User: The target is a DUF721 domain-containing protein from the Patescibacteria group.

Target sequence: MQSISFFLDRFKKFSRPDIQIRESVSKAIKSEIGADVPEKDISVKEGVVYIKTHNSILKNELFLKKKNILDTIQNVCGIKNIRDIK

Starting nanobody, numbered sequentially along the chain: QVQLQESGGGLVQAGGSLRLSCAASGTISNISAMGWYRQAPGKEREFVATILIDDFKNYADSVKGRFTISRDNAKNTVYLQMNSLKPEDTAVYYCAVFKRGNPLTAYWGQGTQVTVSS

Here is the predicted structure of the unmutated complex.
Amino acid sequence: MQSISFFLDRFKKFSRPDIQIRESVSKAIKSEIGADVPEKDISVKEGVVYIKTHNSILKNELFLKKKNILDTIQNVCGIKNIRDIK
Amino acid sequence: QVQLQESGGGLVQAGGSLRLSCAASGTISNISAMGWYRQAPGKEREFVATILIDDFKNYADSVKGRFTISRDNAKNTVYLQMNSLKPEDTAVYYCAVFKRGNPLTAYWGQGTQVTVSS
């Protein structure tokens, strides 16, 4: 009973820290902007958060509030290894 | 103006438990989070736990599974239940309150000493 899914579990490239980071990023954005960005639209790579959205108003708010969102992630959520949001 | 009053610190044997409380008073309507930080002698103040206004909780890796943060919104009070205490947990524990839009500008309590003996 060998399962292909056991070997494809390396597809789980997000670990528990990545899941926690995405939840915290979603909460930080909600706190600072009031926008609901679901975790599925958030990815984290090498300390950089990427937000997938087609909403230009949200993109502009993310740019304008970037420092506050980063500060919330780092200081309020305790995630020190996030350095940027794109 | 927000005033913070911490309580529940003290001396406890390793493996023991303490419950910290922090009551906030004042007229702050933009509170986004409450939490706990600690500072051991000769070290920088470090994050322990926070609870956001929607009850989302964050913990430092060193305390996960041993510490639990909770809040009583009716009393504007945050709690830290500290179980399985270790000598490394010895520090002054500070309550913090954060405002929306100013995440670096926290209101801090005066701190409560927690000492864990071996």

Expert: All structures and binding outcomes discussed here are computed predictions, not measurements.

User: What happens if the first step is F56S, in the nanobody's CDR2?

Expert: F56S is predicted to impair binding. The F56 ring lies against target helix residues E23, S24 and K27, whereas the serine variant has no reliable placement on the target. Losing that packing may contribute, though this step alone does not show that a ring is required. The starting design remains the baseline.

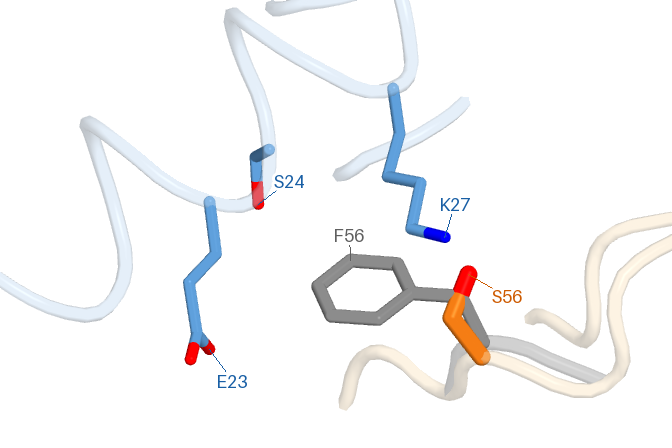
F56S overlaid on the earlier pose, with the old side chain in gray, the new one in orange and target E23, S24 and K27 in blue. Here and below, any dashes link polar atoms that lie close in one sampled model; only those that persist from model to model count as bonds in the text.

User: What about R100Y, in CDR3?

Expert: Predicted binding is essentially unchanged. R100 rests against target S31 and hydrogen-bonds to its backbone, while tyrosine keeps only the packing. Elsewhere, binder N58 and the K57 backbone gain hydrogen bonds to target Q20, and binder L104 leaves target D71. These changes may cancel out, and the swap is not kept.

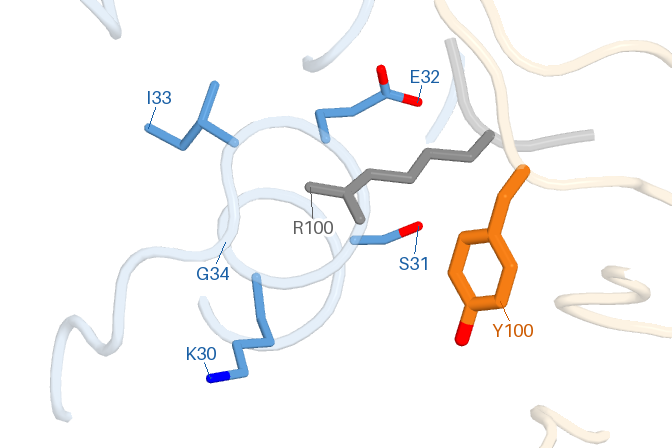
R100Y beside target residues K30 through G34.

User: How does A33G in CDR1 fare?

Expert: It outperforms the baseline in silico. Alanine and glycine both merely graze target V76, but the pose shifts. Binder S32 gains hydrogen bonds to target E32 and T72, and binder L52 meets target V76. In exchange, binder D54 loses its salt bridge to target K27, and R100 packs less against target S31. Glycine's small size or flexibility may let the loops settle differently. A33G joins the baseline.

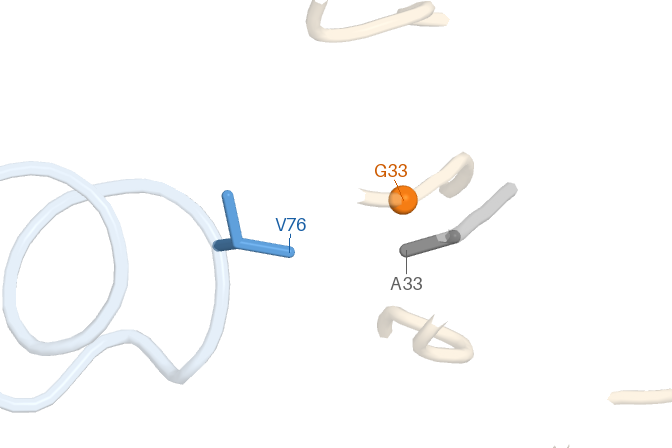
A33G with target V76.

User: From there, what does L52F in CDR2 do?

Expert: The variant is a better predicted binder. Leucine touches target K27, V76 and C77, and phenylalanine keeps these while reaching A28, S31 and T72. The broad ring plausibly fills the space between these helical stretches more fully. The D54 salt bridge returns and the binder's G101 backbone bonds to target N68, although binder S32 loses its bond to target T72 and R100 loses a salt bridge to target E32. L52F is carried forward.

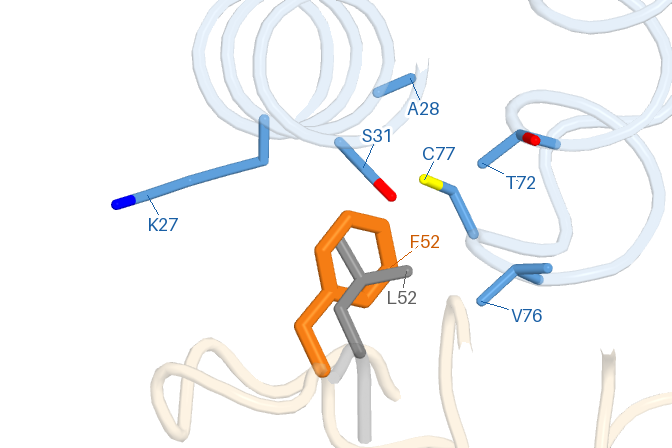
L52F among target K27, A28, S31, T72, V76 and C77.

User: And S32W, in CDR1?

Expert: This swap underperforms in silico. Serine's hydrogen bond to target E32 gives way to a tryptophan that bonds to the target's K27 backbone and lies against K27, S31, T72 and V76. The pose shifts, however: binder T50 and F52 lose their packing against target V76, and binder D54 approaches the like-charged target E23. The bulky ring may cost its neighbours more than it adds, and S32 stays.

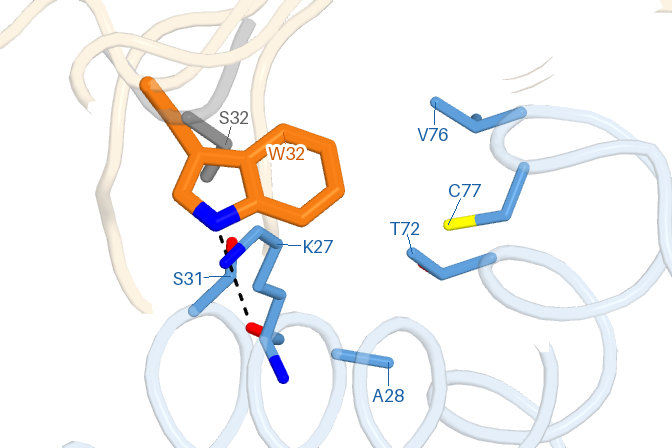
S32W near target K27, S31, T72 and V76, with the old binder overlaid on the new pose.

User: What is the effect of F98M in CDR3?

Expert: It is predicted to impair binding severely. F98 sits against target N75 and V76, and with methionine no dependable binding arrangement emerges. Methionine is also hydrophobic, so the flat, rigid shape of the ring may be what matters. The baseline keeps F98.

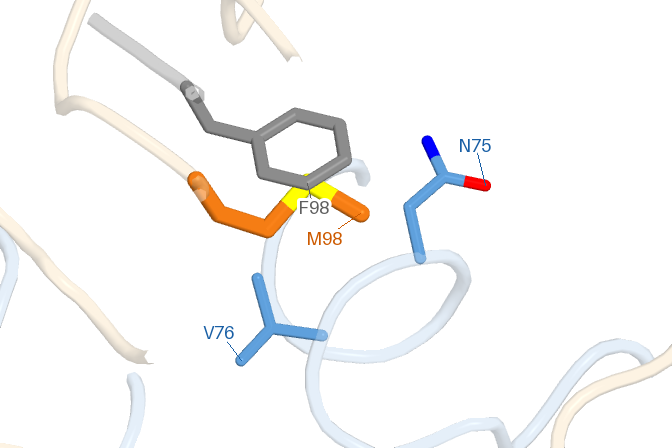
F98M with target N75 and V76.

User: How does F56G compare?

Expert: It performs about level with the baseline in silico. Glycine gives up the packing against target E23, S24 and K27, and the D54 salt bridge and binder N58's bond to target S24 also go. However, the backbones of binder K57 and L104 bond to target K27 and D71 respectively, and R100 pairs with target E32. Other contacts can apparently compensate for the ring, but with no gain, F56 stays.

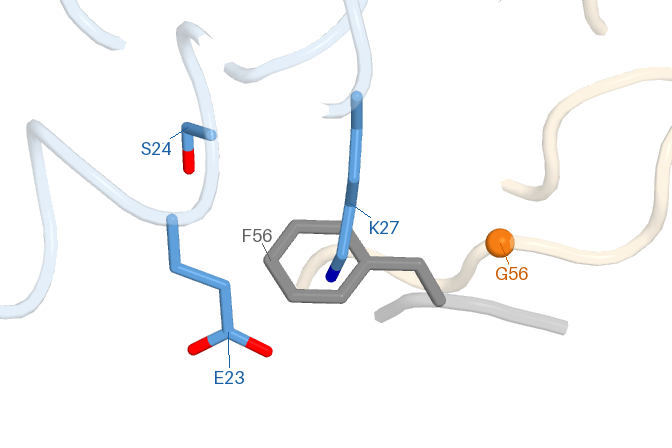
F56G beside target E23, S24 and K27.

User: What does the swap N102Q do in CDR3?

Expert: It yields a poorer predicted binder. N102 only brushes target N68, and the longer glutamine finds no consistent partner. Its neighbours G101 and P103 gain contacts, while binder S32 loses target E32 and F98 loses target N75. The residue's own contacts do not explain the drop, which may be an indirect effect on the loop. N102 is retained.

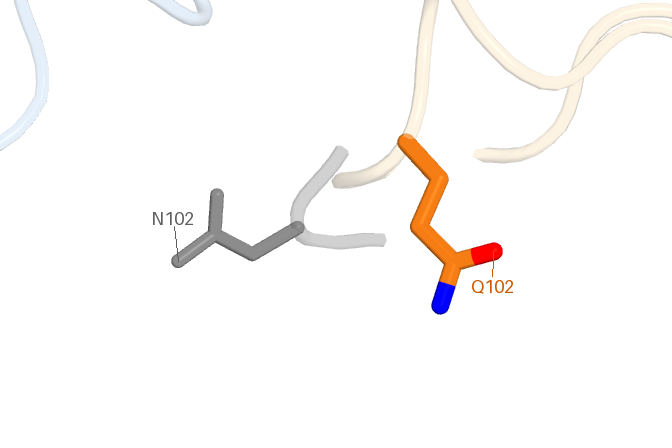
N102Q, with the old binder overlaid on the new pose.

User: Suppose the next step is F52D?

Expert: F52D underperforms by a wide margin in silico. Phenylalanine spans target K27, A28, S31, T72, V76 and C77, while the aspartate variant cannot be placed with confidence. Despite the nearby lysine, this patch probably calls for nonpolar bulk, and burying a small charged group is costly. F52 stays.

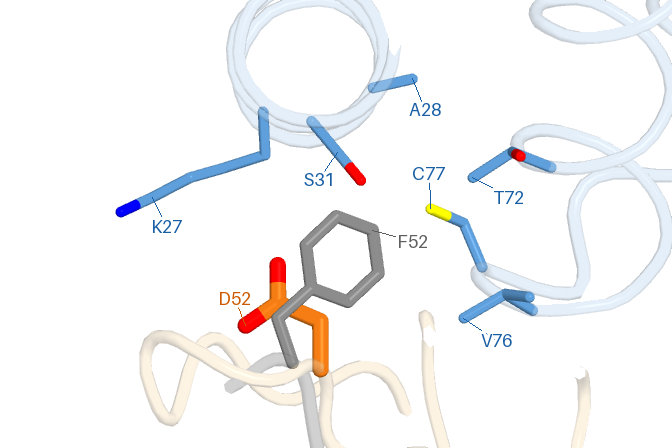
F52D among target K27, A28, S31, T72, V76 and C77.

User: And F56T?

Expert: That variant is a much poorer predicted binder. The ring's packing along target E23, S24 and K27 is replaced by no convincing pose at all. Since glycine is tolerated, loss of the ring cannot be the whole reason. Threonine's polar, branched side chain may suit this surface or the loop's shape badly. The baseline is unchanged.

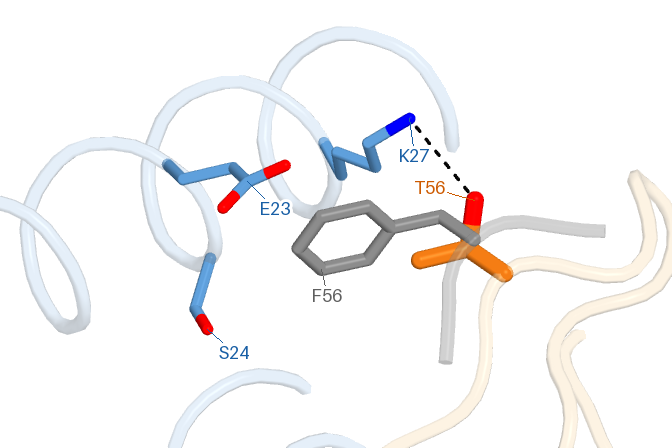
F56T with target E23, S24 and K27.

User: What happens with F98T?

Expert: It is predicted to impair binding greatly. As with methionine, removing the ring from target N75 and V76 leaves the complex without a trustworthy pose. Threonine is shorter and more polar, which supports the inference that this site favors a broad hydrophobic face. F98 is kept.

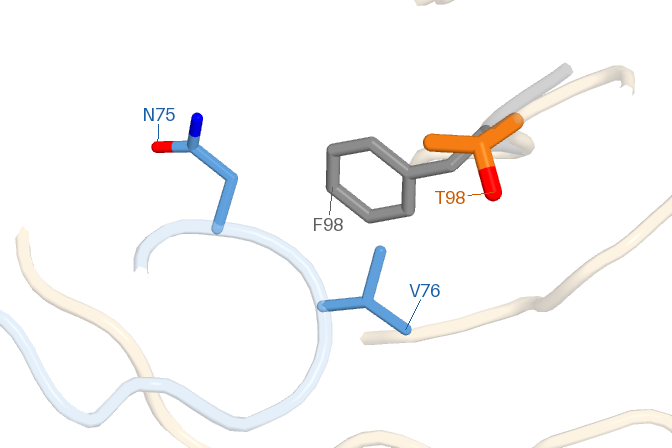
F98T overlaid on the earlier pose, beside target N75 and V76.

User: How about N58L, in CDR2?

Expert: N58L underperforms the baseline in silico. Asparagine hydrogen-bonds to target S24 and rests against C77. Leucine touches target C77 and E23, but its side chain cannot make that bond. Binder F56 also loses target S24, and binder S32 and G101 lose their bonds to target E32 and N68. A polar amide seems more useful here than added hydrophobicity, and N58 remains.

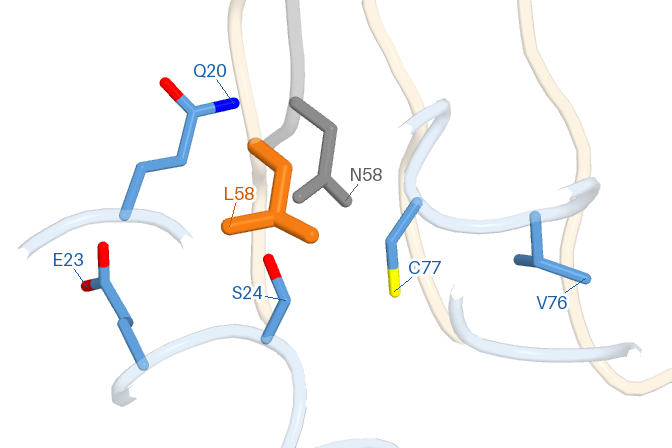
N58L near target Q20, E23, S24, V76 and C77.

User: What does F56W give?

Expert: It gives a poorer predicted binder. Tryptophan covers target E23, S24 and K27, just as phenylalanine does. Nearby, binder N58 trades its bond to target S24 and its packing against C77 for contact with Q20 and a bond to the C77 backbone, while binder S32 loses target E32. The larger ring may disturb its neighbours, though the contacts give no clear cause. F56 stays.

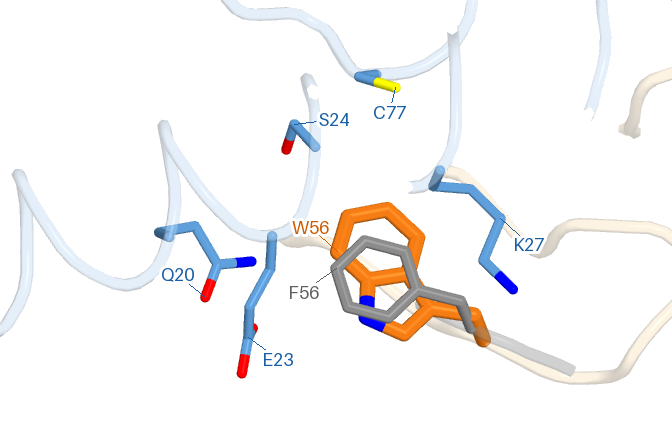
F56W with target Q20, E23, S24, K27 and C77.

User: What does R100Y do on the current baseline?

Expert: Here it is predicted to improve binding greatly. Arginine hydrogen-bonds to target S31 and touches E32, whereas tyrosine lies against target K30 and S31. In CDR2, F56 and the K57 backbone engage target Q20, and N58 bonds to the target's C77 backbone. Binder S32 loses its bond to target E32, and T50 and F52 stop packing against target V76.

The same swap is neutral in the starting design, so its benefit appears to depend on G33, F52 or both, perhaps because the ring can now reach the hydrocarbon stem of K30. R100Y enters the baseline.

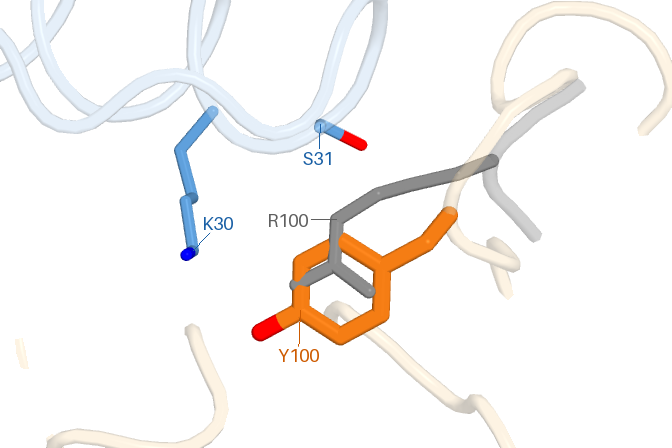
R100Y beside target K30 and S31, with the old binder overlaid on the new pose.

User: What about T50S, in CDR2?

Expert: It underperforms heavily in silico. Both side chains hydrogen-bond to the backbone of target V76, so the visible losses lie elsewhere: binder S32's bond to target S31, N58's bond to target C77, and Y100's packing against target K30. Threonine's extra methyl group may steady the local shape on which these depend. T50 is retained.

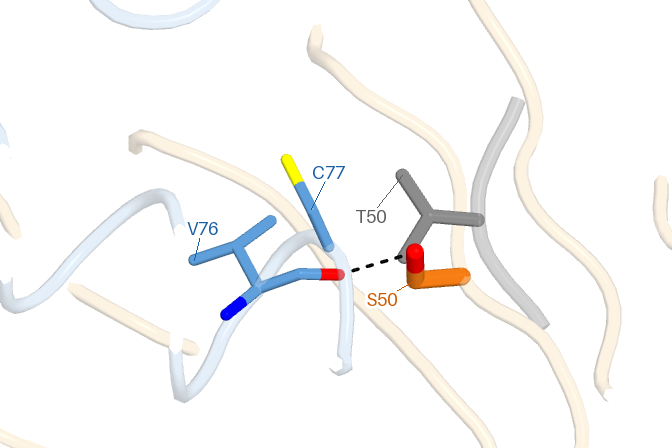
T50S with target V76 and C77.

User: How does S32W fare with Y100 present?

Expert: It is predicted to impair binding here too. Serine's hydrogen bond to target S31 is replaced by packing against target K27, A28, S31, T72 and V76. Meanwhile binder F56, Y100 and P103 lose contact with target S24, K30 and S31 respectively. Tryptophan again seems to gain its contacts at the expense of others, and S32 stays.

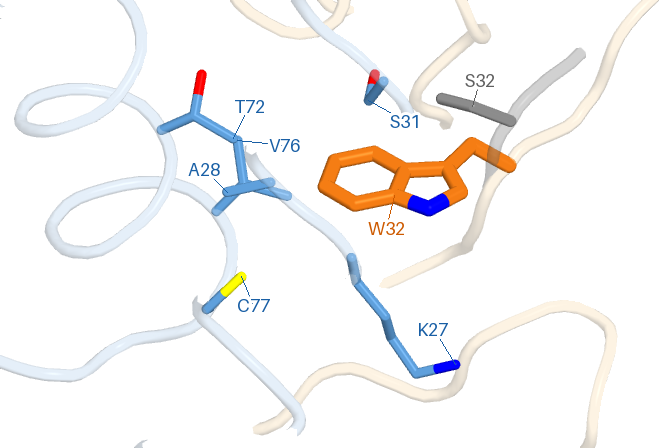
S32W among target K27, A28, S31, T72, V76 and C77.

User: What if G33A restores the original alanine?

Expert: Predicted binding stays about the same. Glycine has no persistent target contact, and alanine just grazes target V76. Binder T50 regains packing against V76 and L104 reaches target S31, while P103 leaves target S31 and E32. Glycine's earlier advantage therefore seems to depend on the surrounding sequence. The baseline keeps G33.

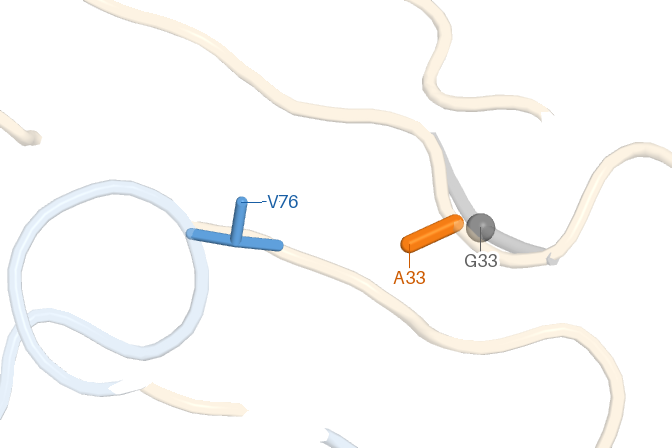
G33A with target V76.

User: And restoring leucine with F52L?

Expert: That makes a far poorer predicted binder. In this baseline F52 rests against target K27 and C77, and the leucine variant has no well-defined pose. Leucine does pack here in earlier designs, so the arrangement with Y100 may rely more heavily on the larger ring. F52 is kept.

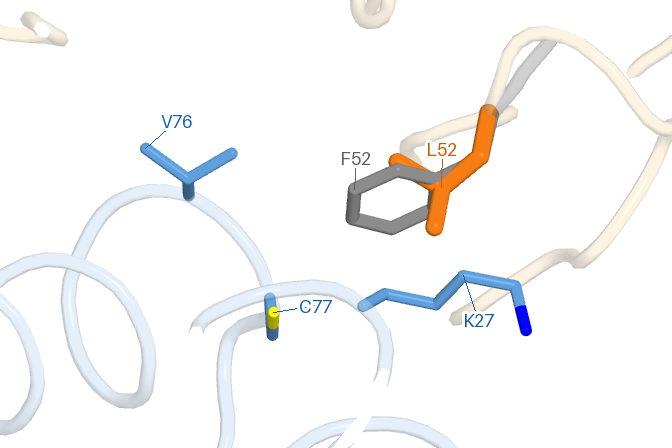
F52L overlaid on the earlier pose, near target K27, V76 and C77.

User: Which design is best overall, and what does this target want from a binder?

Expert: The best carries A33G, L52F and R100Y. It is a far better predicted binder than the start, with a confidently modelled interface.

Its sequence is: QVQLQESGGGLVQAGGSLRLSCAASGTISNISGMGWYRQAPGKEREFVATIFIDDFKNYADSVKGRFTISRDNAKNTVYLQMNSLKPEDTAVYYCAVFKYGNPLTAYWGQGTQVTVSS

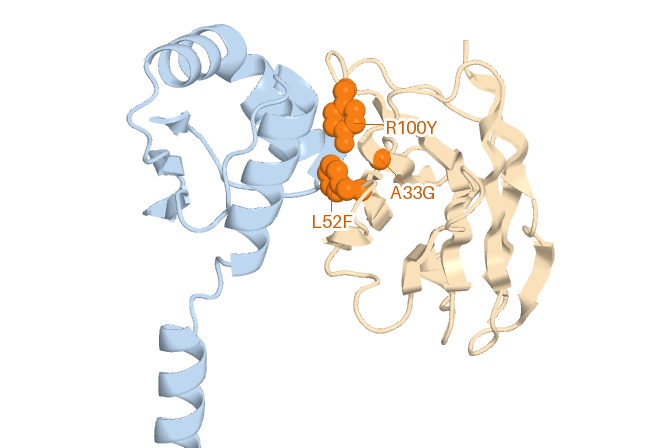
The final complex, with the target in pale blue, the binder in pale orange and the side chains that differ from the start as orange spheres.

The predictions favor aromatic side chains laid against the target's helices: binder F52 on target K27 and C77, F98 on V76 and, once the other swaps are present, Y100 on K30 and S31. Binder F56 covers target Q20, E23, S24 and K27. Glycine is tolerated there on the baseline where it is tried, but serine, threonine and tryptophan are disfavored.

Around these rings, the predictions favor compact polar residues: binder T50 bonding to the target's V76 backbone, N58 to target Q20, S24 and C77, and S32 to target S31. Position 33 accepts glycine or alanine in the final setting. Binder D54 pairs with target K27, and framework Y37 and F47 meet the target's N75 to G78 stretch, though no swap tests these.

The changes to avoid, as predicted, are replacing the rings at 52 and 98, putting tryptophan at 32 or leucine at 58, and even the conservative swaps T50S and N102Q.